Editing a minibinder against an ASCH domain-containing protein

A phenylalanine stands out from a helix of the target, an ASCH domain-containing protein. Around it lie valine, leucine and methionine side chains, bordered by loops and a few glutamates. An 89-residue minibinder meets this surface mainly with two strands and a helix. All structures and binding outcomes here come from computer prediction, with nothing measured at the bench.

Target sequence: MKAITIWQPWAEFIAAGVKHNETRSWATKYRGPIAIHAAVKPIRQVVPLLSEKAFGLMVEKLEKASMANGELLTYFNYGEVIATAELVACHLITEEYLSTLPDTEKALGDYSLGRYAWELRNVKELPEPIKAKGQQGLWSWEA

Starting binder sequence: MAKRRKITKPRVRILRMSRSENGFDVKVRLIYRPDDPESEVREFTFSFRISRGNKEEQIDRVRRETRDLGDDVTEYAVDSVVQLYDLFF

In silico complex, binder last:
């Protein structure tokens, strides 16, 4: 199965079904099953880059974790495949494409003109995350 | 009909977390049961700030604010502050 490595909290946003596109500087012709791999990068290095919407969504996830058990450090998974999805389209980001997206989606990625949005559907969270060493780009993962 | 909570140890609920100039302001609710097992569940709300270099100050503050709630409650509150601090710094 192909896999793509994504920084937290973005990987969790995809797994939870609130982020529907992954943006990249490069296009792909691949369509089909794709594994969502959460990078090892600690969230403390990513928080300064978050939009207010992305920060608010992260806080909502922390609130849910605190309500369930009050233990917060185990909330984010790192260095693991956390979900599978279907890669159904790859869109060049033009002004016309952006006009089709809700503002909430645009707040959850780098939608600079000339980049590509990889459209994901049928996201399924894994019941237990699977440890995997991430690689750059679209890489082959043995499930 | 309200369902009676089954808690055997204190829990923390994040009520609010927001960015500020040099860190994060956090408001939490402790949910705990006094030492008497027949006592009702109680709640205690407190606030703290996560910023670079203030970890021990916030731990000391939390210990002072929670000292009358019981040692187990205080220790859990301190652990929760440490967990949140380490998540961001």
């Amino acid at each position: 199965m192909k896999a793509i490595t994504i920084w937290q909290p973005w990987a969790e946003f995809i797994a939870a079904g609130v982020k529907h596109n992954e943006t990249r500087s490069w296009a792909t012709k691949y369509r089909g099953p794709i594994a969502i791999h959460a990078a090892v990068k600690p969230i403390r290095q990513v928080v300064p880059l978050l939009s207010e919407k992305a920060f608010g969504l992260m806080v909502e996830k922390l609130e849910k974790a605190s309500m369930a058990n009050g233990e917060l450090l185990t909330y984010f998974n790192y260095g693991e495949v956390i979900a599978t999805a279907e890669l159904v389209a790859c869109h060049l980001i033009t002004e016309e494409y952006l006009s089709t997206l809700p503002d909430t989606e645009k707040a959850l990625g780098d939608y600079s003109l000339g980049r590509y949005a990889w459209e994901l559907r049928n996201v399924k969270e894994l019941p237990e995350p699977i440890k995997a060493k991430g690689q750059q780009g679209l890489w082959s993962w043995e499930a | 009909m309200a369902k009676r909570r089954k808690i055997t140890k204190p829990r923390v609920r994040i009520l609010r977390m927001s960015r500020s100039e040099n860190g994060f302001d956090v408001k939490v609710r402790l949910i705990y049961r006094p030492d008497d097992p027949e006592s009702e569940v109680r709640e205690f709300t407190f606030s703290f700030r996560i910023s670079r270099g203030n970890k021990e100050e916030q731990i000391d503050r939390v210990r002072r604010e929670t000292r009358d709630l019981g040692d187990d409650v205080t220790e859990y509150a301190v652990d929760s502050v440490v967990q949140l601090y380490d998540l961001f710094f």

Every edit is to the binder, and each mutant is built from and compared with the best design so far, initially the starting one.

Q: Binder Arg19, on the first strand, forms a salt bridge with target Glu52, hydrogen-bonds to the Leu50 backbone and lies against Phe55. Which is predicted to bind more strongly, the Arg19→Lys mutant or the starting design?

A: The starting design. The mutant cannot be placed reliably on the target. Lysine keeps the charge but probably lacks the reach and the broad guanidinium group needed to serve these partners together.

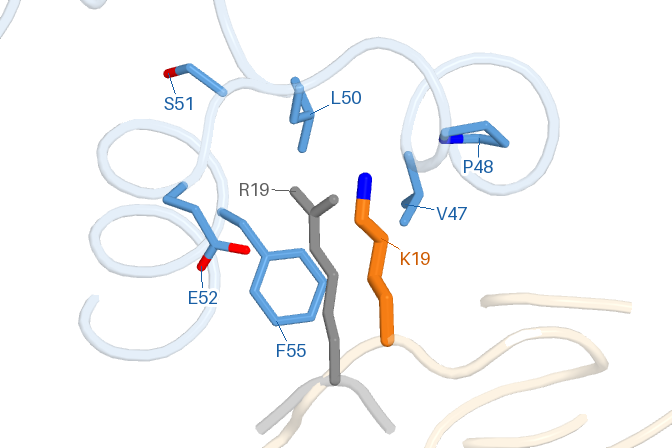
Arg19→Lys near target Leu50, Glu52 and Phe55, with the old side chain gray, the new one orange and target residues blue. These views use one predicted model apiece and draw its polar contacts as dashes; the description keeps to bonds found in a majority of the models.

Q: Binder Lys9, in a loop, pairs with target Glu71. On the strands, Val12 grazes target Ser66 and Gly70, Arg19 holds Glu52, and Phe24 rests on Val47 and Phe55. Is predicted binding preserved, improved or reduced by Lys9→Met, Val12→Leu, Arg19→Val and Phe24→Ile together?

A: Reduced, with no trustworthy complex. Losing both salt-bridging side chains is a plausible cause, but the four edits cannot be separated.

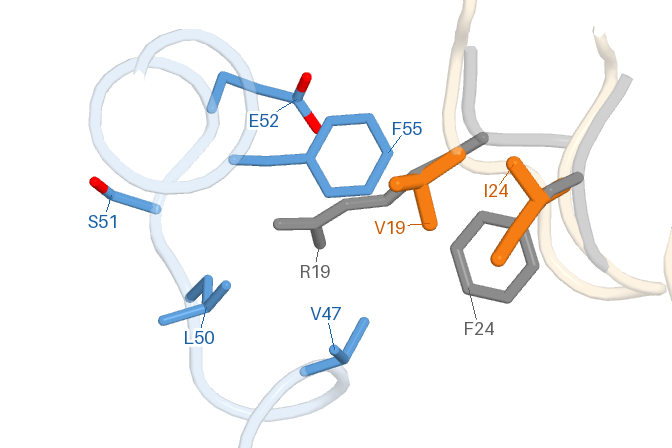
Arg19→Val and Phe24→Ile, laid onto the earlier design's pose, near target Val47, Glu52 and Phe55.

Q: Does Arg19→Tyr, replacing the binder's contact with target Leu50, Glu52 and Phe55, improve predicted binding?

A: No, it is predicted to bind worse, and its placement is uncertain. A ring might stack on Phe55 but cannot form a salt bridge. With the lysine result, this suggests that both arginine's charge and its shape matter.

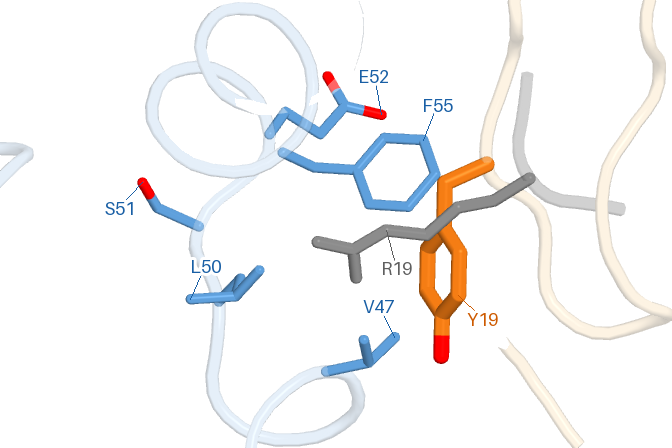
Arg19→Tyr beside target Leu50, Glu52 and Phe55.

Q: Binder Met17, on the first strand, nestles against target Phe55 and Val59. What happens to predicted binding with Met17→Trp?

A: It probably deteriorates, and no dependable binding mode emerges. Tryptophan is hydrophobic too, but its rigid double ring may be too bulky against this target helix.

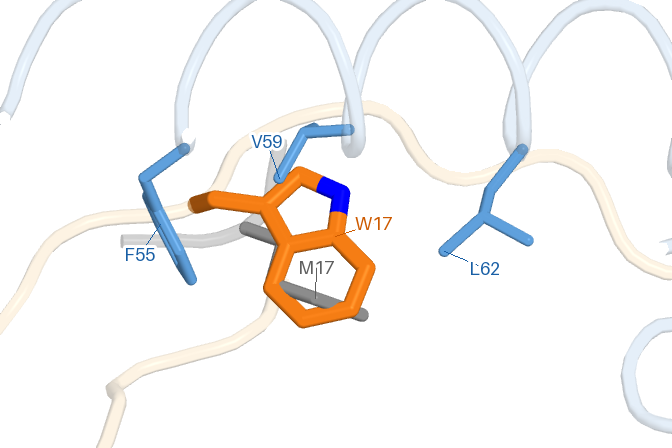
Met17→Trp with target Phe55, Val59 and Leu62.

Q: Binder Leu87, near the end of the second helix, sits against target Ile43 and Leu62. How does Leu87→Ala rank against the starting design?

A: The starting design is predicted to bind more strongly. The mutant's contacts cannot be read with confidence, but a lone methyl group would likely leave a gap between these hydrophobic target residues.

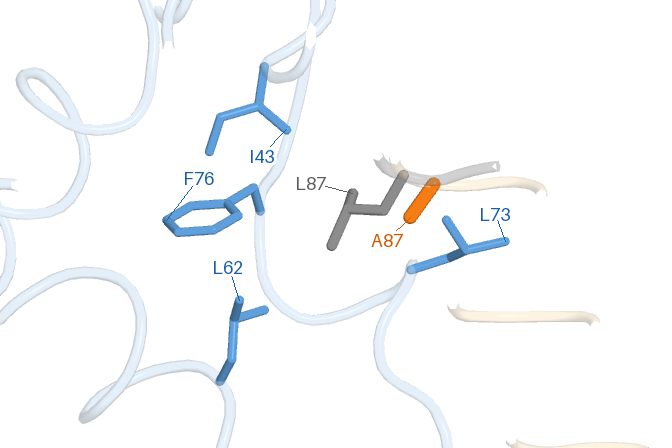
Leu87→Ala among target Ile43, Leu62, Leu73 and Phe76.

Q: Next along that helix, binder Phe88 touches target Val47 and Met58. Does Phe88→Tyr preserve, improve or reduce predicted binding?

A: It reduces it, leaving the docking uncertain. The added hydroxyl may be crowded, or stranded among nonpolar neighbours without a hydrogen-bond partner.

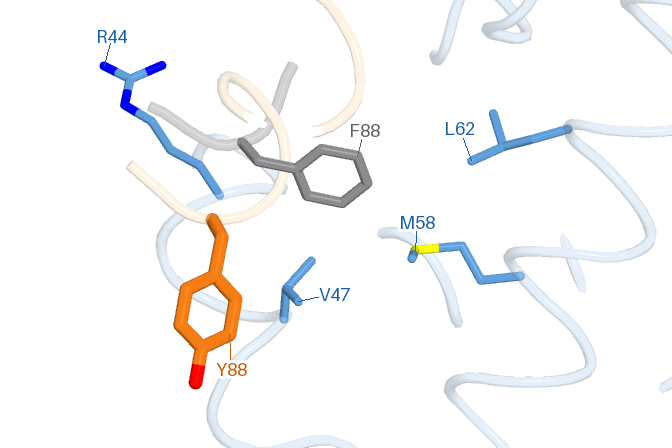
Phe88→Tyr near target Arg44, Val47 and Met58.

Q: On the binder's first strand, Leu15 brushes target Glu63 and Ser18 brushes Phe55. On its second helix, Leu84 meets target Leu72, and Phe88 meets Val47 and Met58. Do Leu15→His, Ser18→Phe, Leu84→Met and Phe88→Tyr together make it bind better?

A: No, predicted binding is far worse, with no credible complex. Tyr88 was unfavorable alone. The other edits may add to the harm, but their shares are unknown.

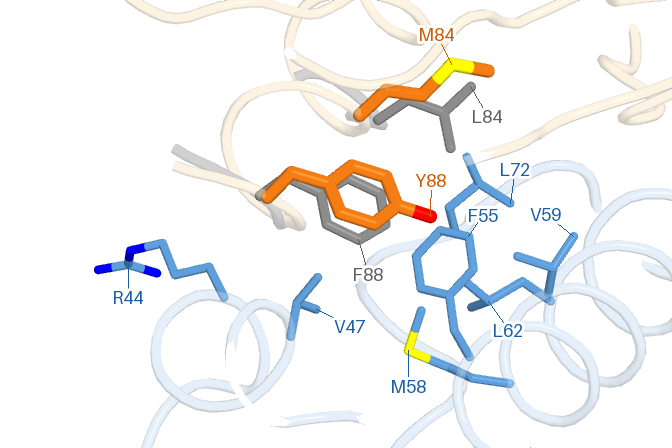
Leu84→Met and Phe88→Tyr with target Val47, Met58, Leu62 and Leu72.

Q: Binder Ile14, on the first strand, contacts target Leu62, Glu63, Ser66 and Leu72, and its backbone hydrogen-bonds to Ser66. What happens to binding with Ile14→Leu?

A: Predicted binding improves greatly, making this the best design so far. Leu14 keeps the hydrogen bond and the packing with Leu62, Glu63 and Leu72. Binder Val12 gains a backbone-to-backbone hydrogen bond with target Gly70 and contact with Glu71, while binder Val28 reaches Leu72. Moving the side chain's branch point outward may let the strand settle closer to the target loop.

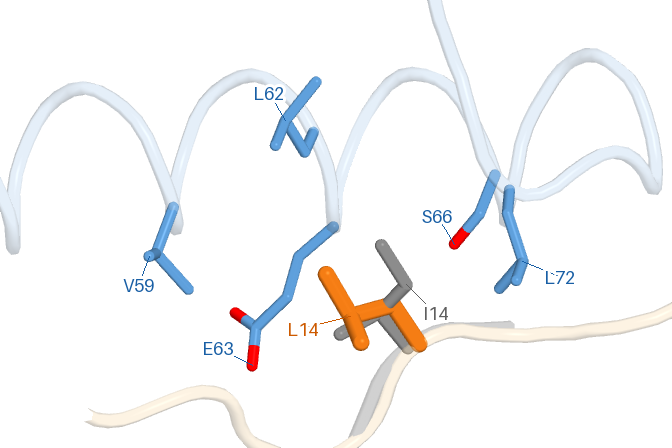
Ile14→Leu among target Leu62, Glu63, Ser66 and Leu72.

Q: Binder Val12 now bonds to target Gly70 and leans on Glu71 and Leu72. Which binds more strongly, the Val12→Ala mutant or the best design so far?

A: The best design so far, by prediction. Ala12 keeps the Gly70 bond and Leu72 contact but loses Glu71, and binder Arg11 loses a hydrogen bond to the target's Ala68 backbone. Valine probably helps both by covering the loop and by favoring strand geometry.

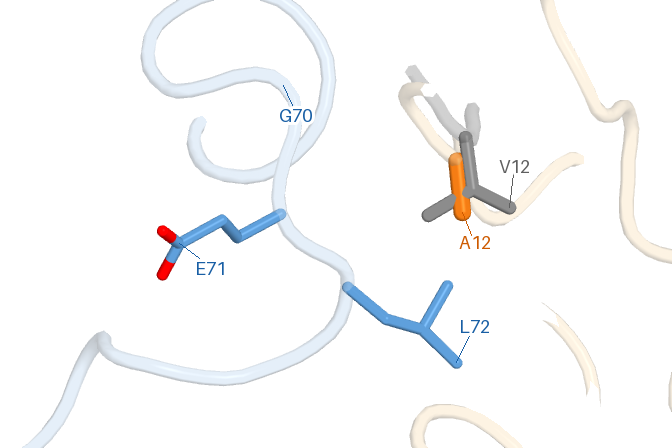
Val12→Ala beside target Gly70, Glu71 and Leu72.

Q: Binder Met17 now touches target Val59, while Gln83, on the binder's second helix, rests on target Leu73. Is predicted binding preserved, improved or reduced by Met17→Leu with Gln83→Arg?

A: Improved, and both edits are kept. Leu17 still touches Val59, while Arg83 forms a salt bridge with target Glu71 and a hydrogen bond to the Leu72 backbone. Binder Phe88 gains target Phe55, though binder Arg11, Val28 and Leu87 lose contacts. The new charge pair is an appealing explanation, but Leu17 may contribute too.

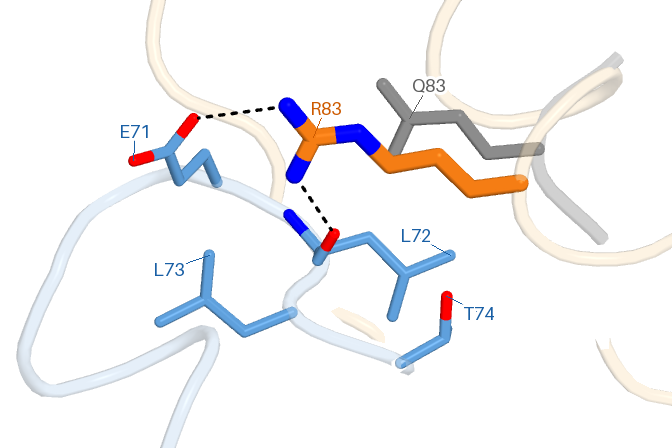
Gln83→Arg with target Glu71, Leu72, Leu73 and Thr74.

Q: Binder Arg11, on the first strand, lies against target Gly70, and Arg83 grips Glu71 and the Leu72 backbone. Does Arg11→Gln with Arg83→Gln strengthen binding?

A: No, predicted binding falls sharply. Gln11 still touches Gly70. Gln83 touches and hydrogen-bonds to Leu73 but has no salt bridge, and binder Phe88 loses target Phe55. Removing positive charge near Glu71 probably hurts, though neither edit is isolated.

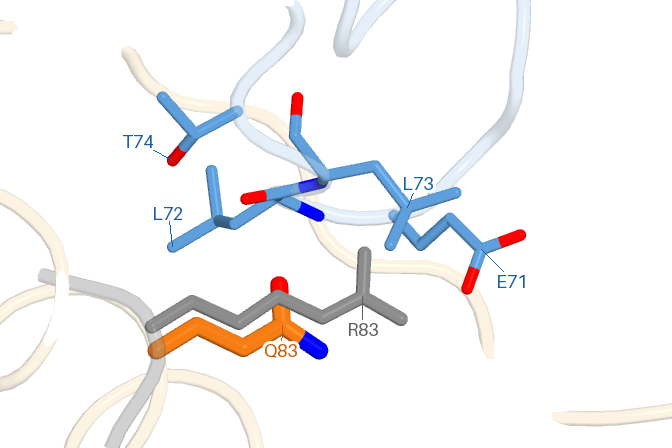
Arg83→Gln with target Glu71, Leu72, Leu73 and Thr74.

Q: Binder Tyr76, on the second helix, presses on target Glu71. What happens to predicted binding with Tyr76→Leu?

A: It probably improves, and the edit is carried forward. Leu76 only skims target Gly70, so the contacts do not explain the gain. Leucine may simply suit the helix better.

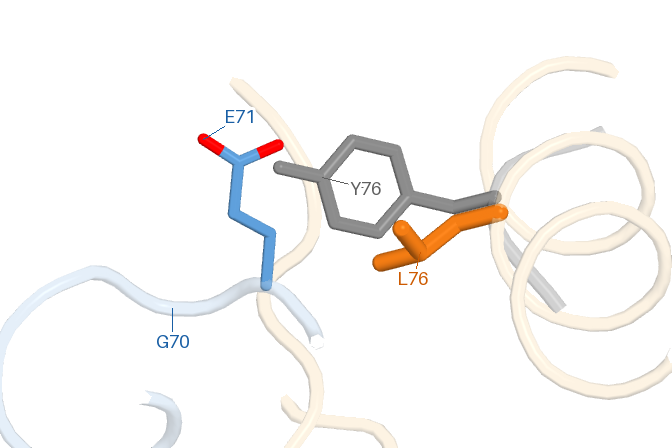
Tyr76→Leu near target Gly70 and Glu71.

Q: Binder Ile31 (second strand) and Asp79 (second helix) make no lasting target contact. Phe88 covers target Val47, Phe55 and Met58, and the terminal Phe89 grazes Arg44. How does a mutant with Ile31→Tyr, Asp79→Arg, Phe88→Leu and Phe89→Leu rank against the best design so far?

A: The mutant is predicted to be stronger, and all four edits stay. Arg79 forms a salt bridge with target Glu71. Tyr31 remains off the interface, and Leu88 and Leu89 touch only lightly. Binder Leu14 gains packing with target Leu72, Leu17 with Phe55, and Leu87 a backbone-to-backbone hydrogen bond with Arg44. Swapping a negative charge for a positive one near Glu71 plausibly helps, but no single edit can be credited.

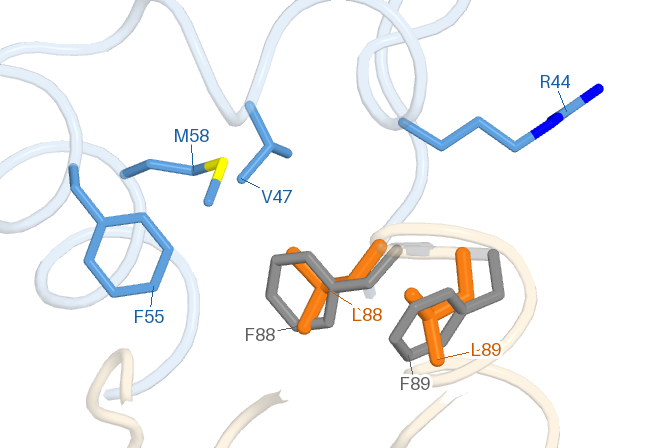
Phe88→Leu and Phe89→Leu with target Arg44, Val47, Phe55 and Met58.

Q: Binder Leu14 contacts target Leu62, Glu63, Ser66 and Leu72. Arg79 and Arg83 pair with Glu71, and Leu87 meets Ile43, Arg44, Thr74 and Phe76. Do Leu14→Ile, Arg79→His, Arg83→His and Leu87→Val together preserve, improve or reduce predicted binding?

A: They reduce it greatly, and no convincing complex forms. The mutant undoes the favorable Leu14, replaces arginines with shorter, mostly neutral histidines and shrinks position 87. Any of these could contribute.

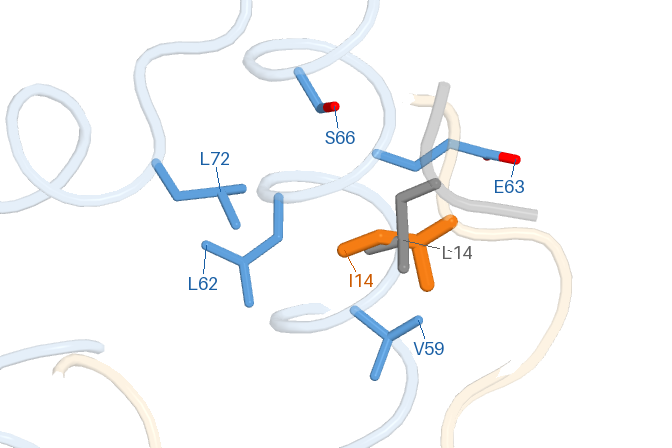
Leu14→Ile among target Leu62, Glu63, Ser66 and Leu72.

Q: Binder Leu84, on the second helix, fits against target Leu72. Does Leu84→Phe give better binding?

A: No, it is predicted to be far worse. Phe84 touches target Leu72 and Leu73, and the backbone of binder Asp86 gains a hydrogen bond to Arg44. However, binder Leu14 and Ser80 lose Leu72, and Leu87 loses Thr74. The larger ring seems to displace its neighbours from the target.

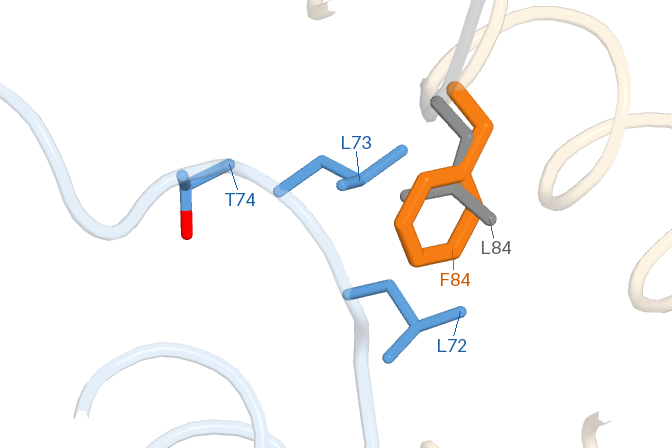
Leu84→Phe beside target Leu72, Leu73 and Thr74.

Q: Binder Leu15, on the first strand, has only slight contact with target Glu63. What happens to predicted binding with Leu15→Asn?

A: It probably stays level, and the edit is not kept. Asn15 is just as peripheral. Strand side chains alternate direction, so this one likely points away from the surface that Leu14 engages.

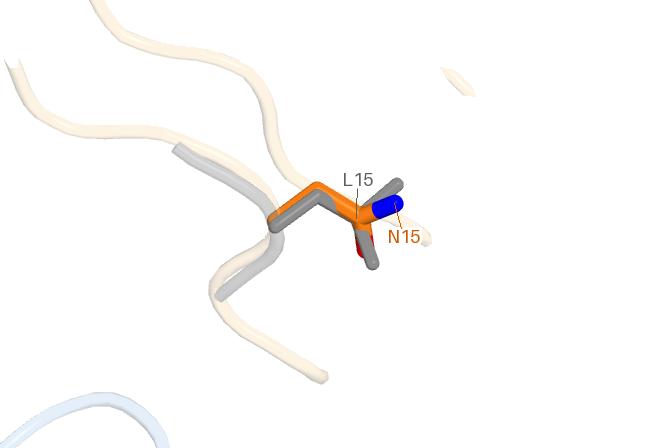
Leu15→Asn, with no target residue close enough to be drawn.

Q: Binder Leu17 lies against target Phe55 and Val59. Which binds more strongly, the Leu17→Arg mutant or the best design so far?

A: The best design so far, by a wide predicted margin. The mutant has no reliable placement. Arginine probably brings a long, charged side chain into a nonpolar spot with nothing to balance it.

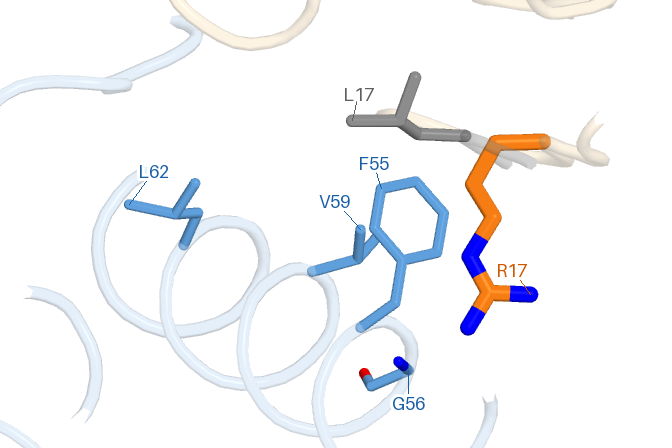
Leu17→Arg near target Phe55, Gly56, Val59 and Leu62.

The best design overall carries Ile14→Leu, Met17→Leu, Ile31→Tyr, Tyr76→Leu, Asp79→Arg, Gln83→Arg, Phe88→Leu and Phe89→Leu. It is predicted to bind far better than the starting design, with a confidently modelled interface.

Final binder sequence: MAKRRKITKPRVRLLRLSRSENGFDVKVRLYYRPDDPESEVREFTFSFRISRGNKEEQIDRVRRETRDLGDDVTELAVRSVVRLYDLLL

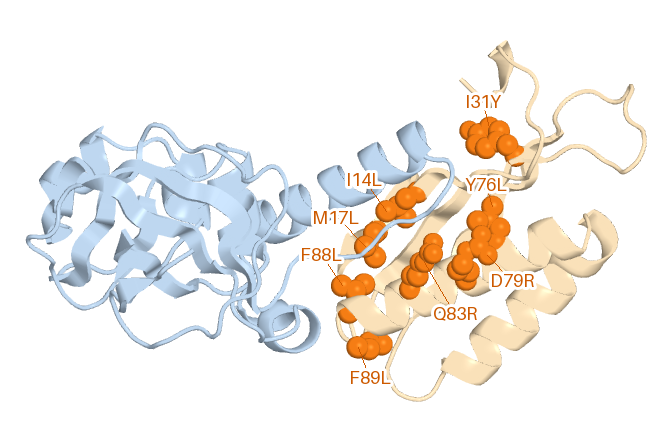
The whole final complex, with the target pale blue, the binder pale orange and side chains that differ from the start as orange spheres.

For this target, the predictions favor medium-sized hydrophobic side chains at the centre of the interface. Binder Leu14 sits against target Leu62 and Leu72, Leu17 against Phe55 and Val59, Leu84 against Leu72, and Leu87 against Ile43, Thr74 and Phe76. Binder Val12 holds the target's Gly70 loop, and Phe24, never edited alone, covers Val47 and Phe55.

At the edges, the predictions favor arginine facing the target's glutamates. Binder Arg19 pairs with Glu52, and neither lysine nor tyrosine substitutes for it. Arg79 and Arg83 pair with Glu71, though the evidence for them comes from combined edits. Leucine is favored over tyrosine at binder position 76, and position 15 tolerates asparagine.

The binder changes that the predictions argue against are large rings at 17 or 84, a positive charge at 17, tyrosine at 88, isoleucine in place of leucine at 14, and trimming 12 or 87 to alanine.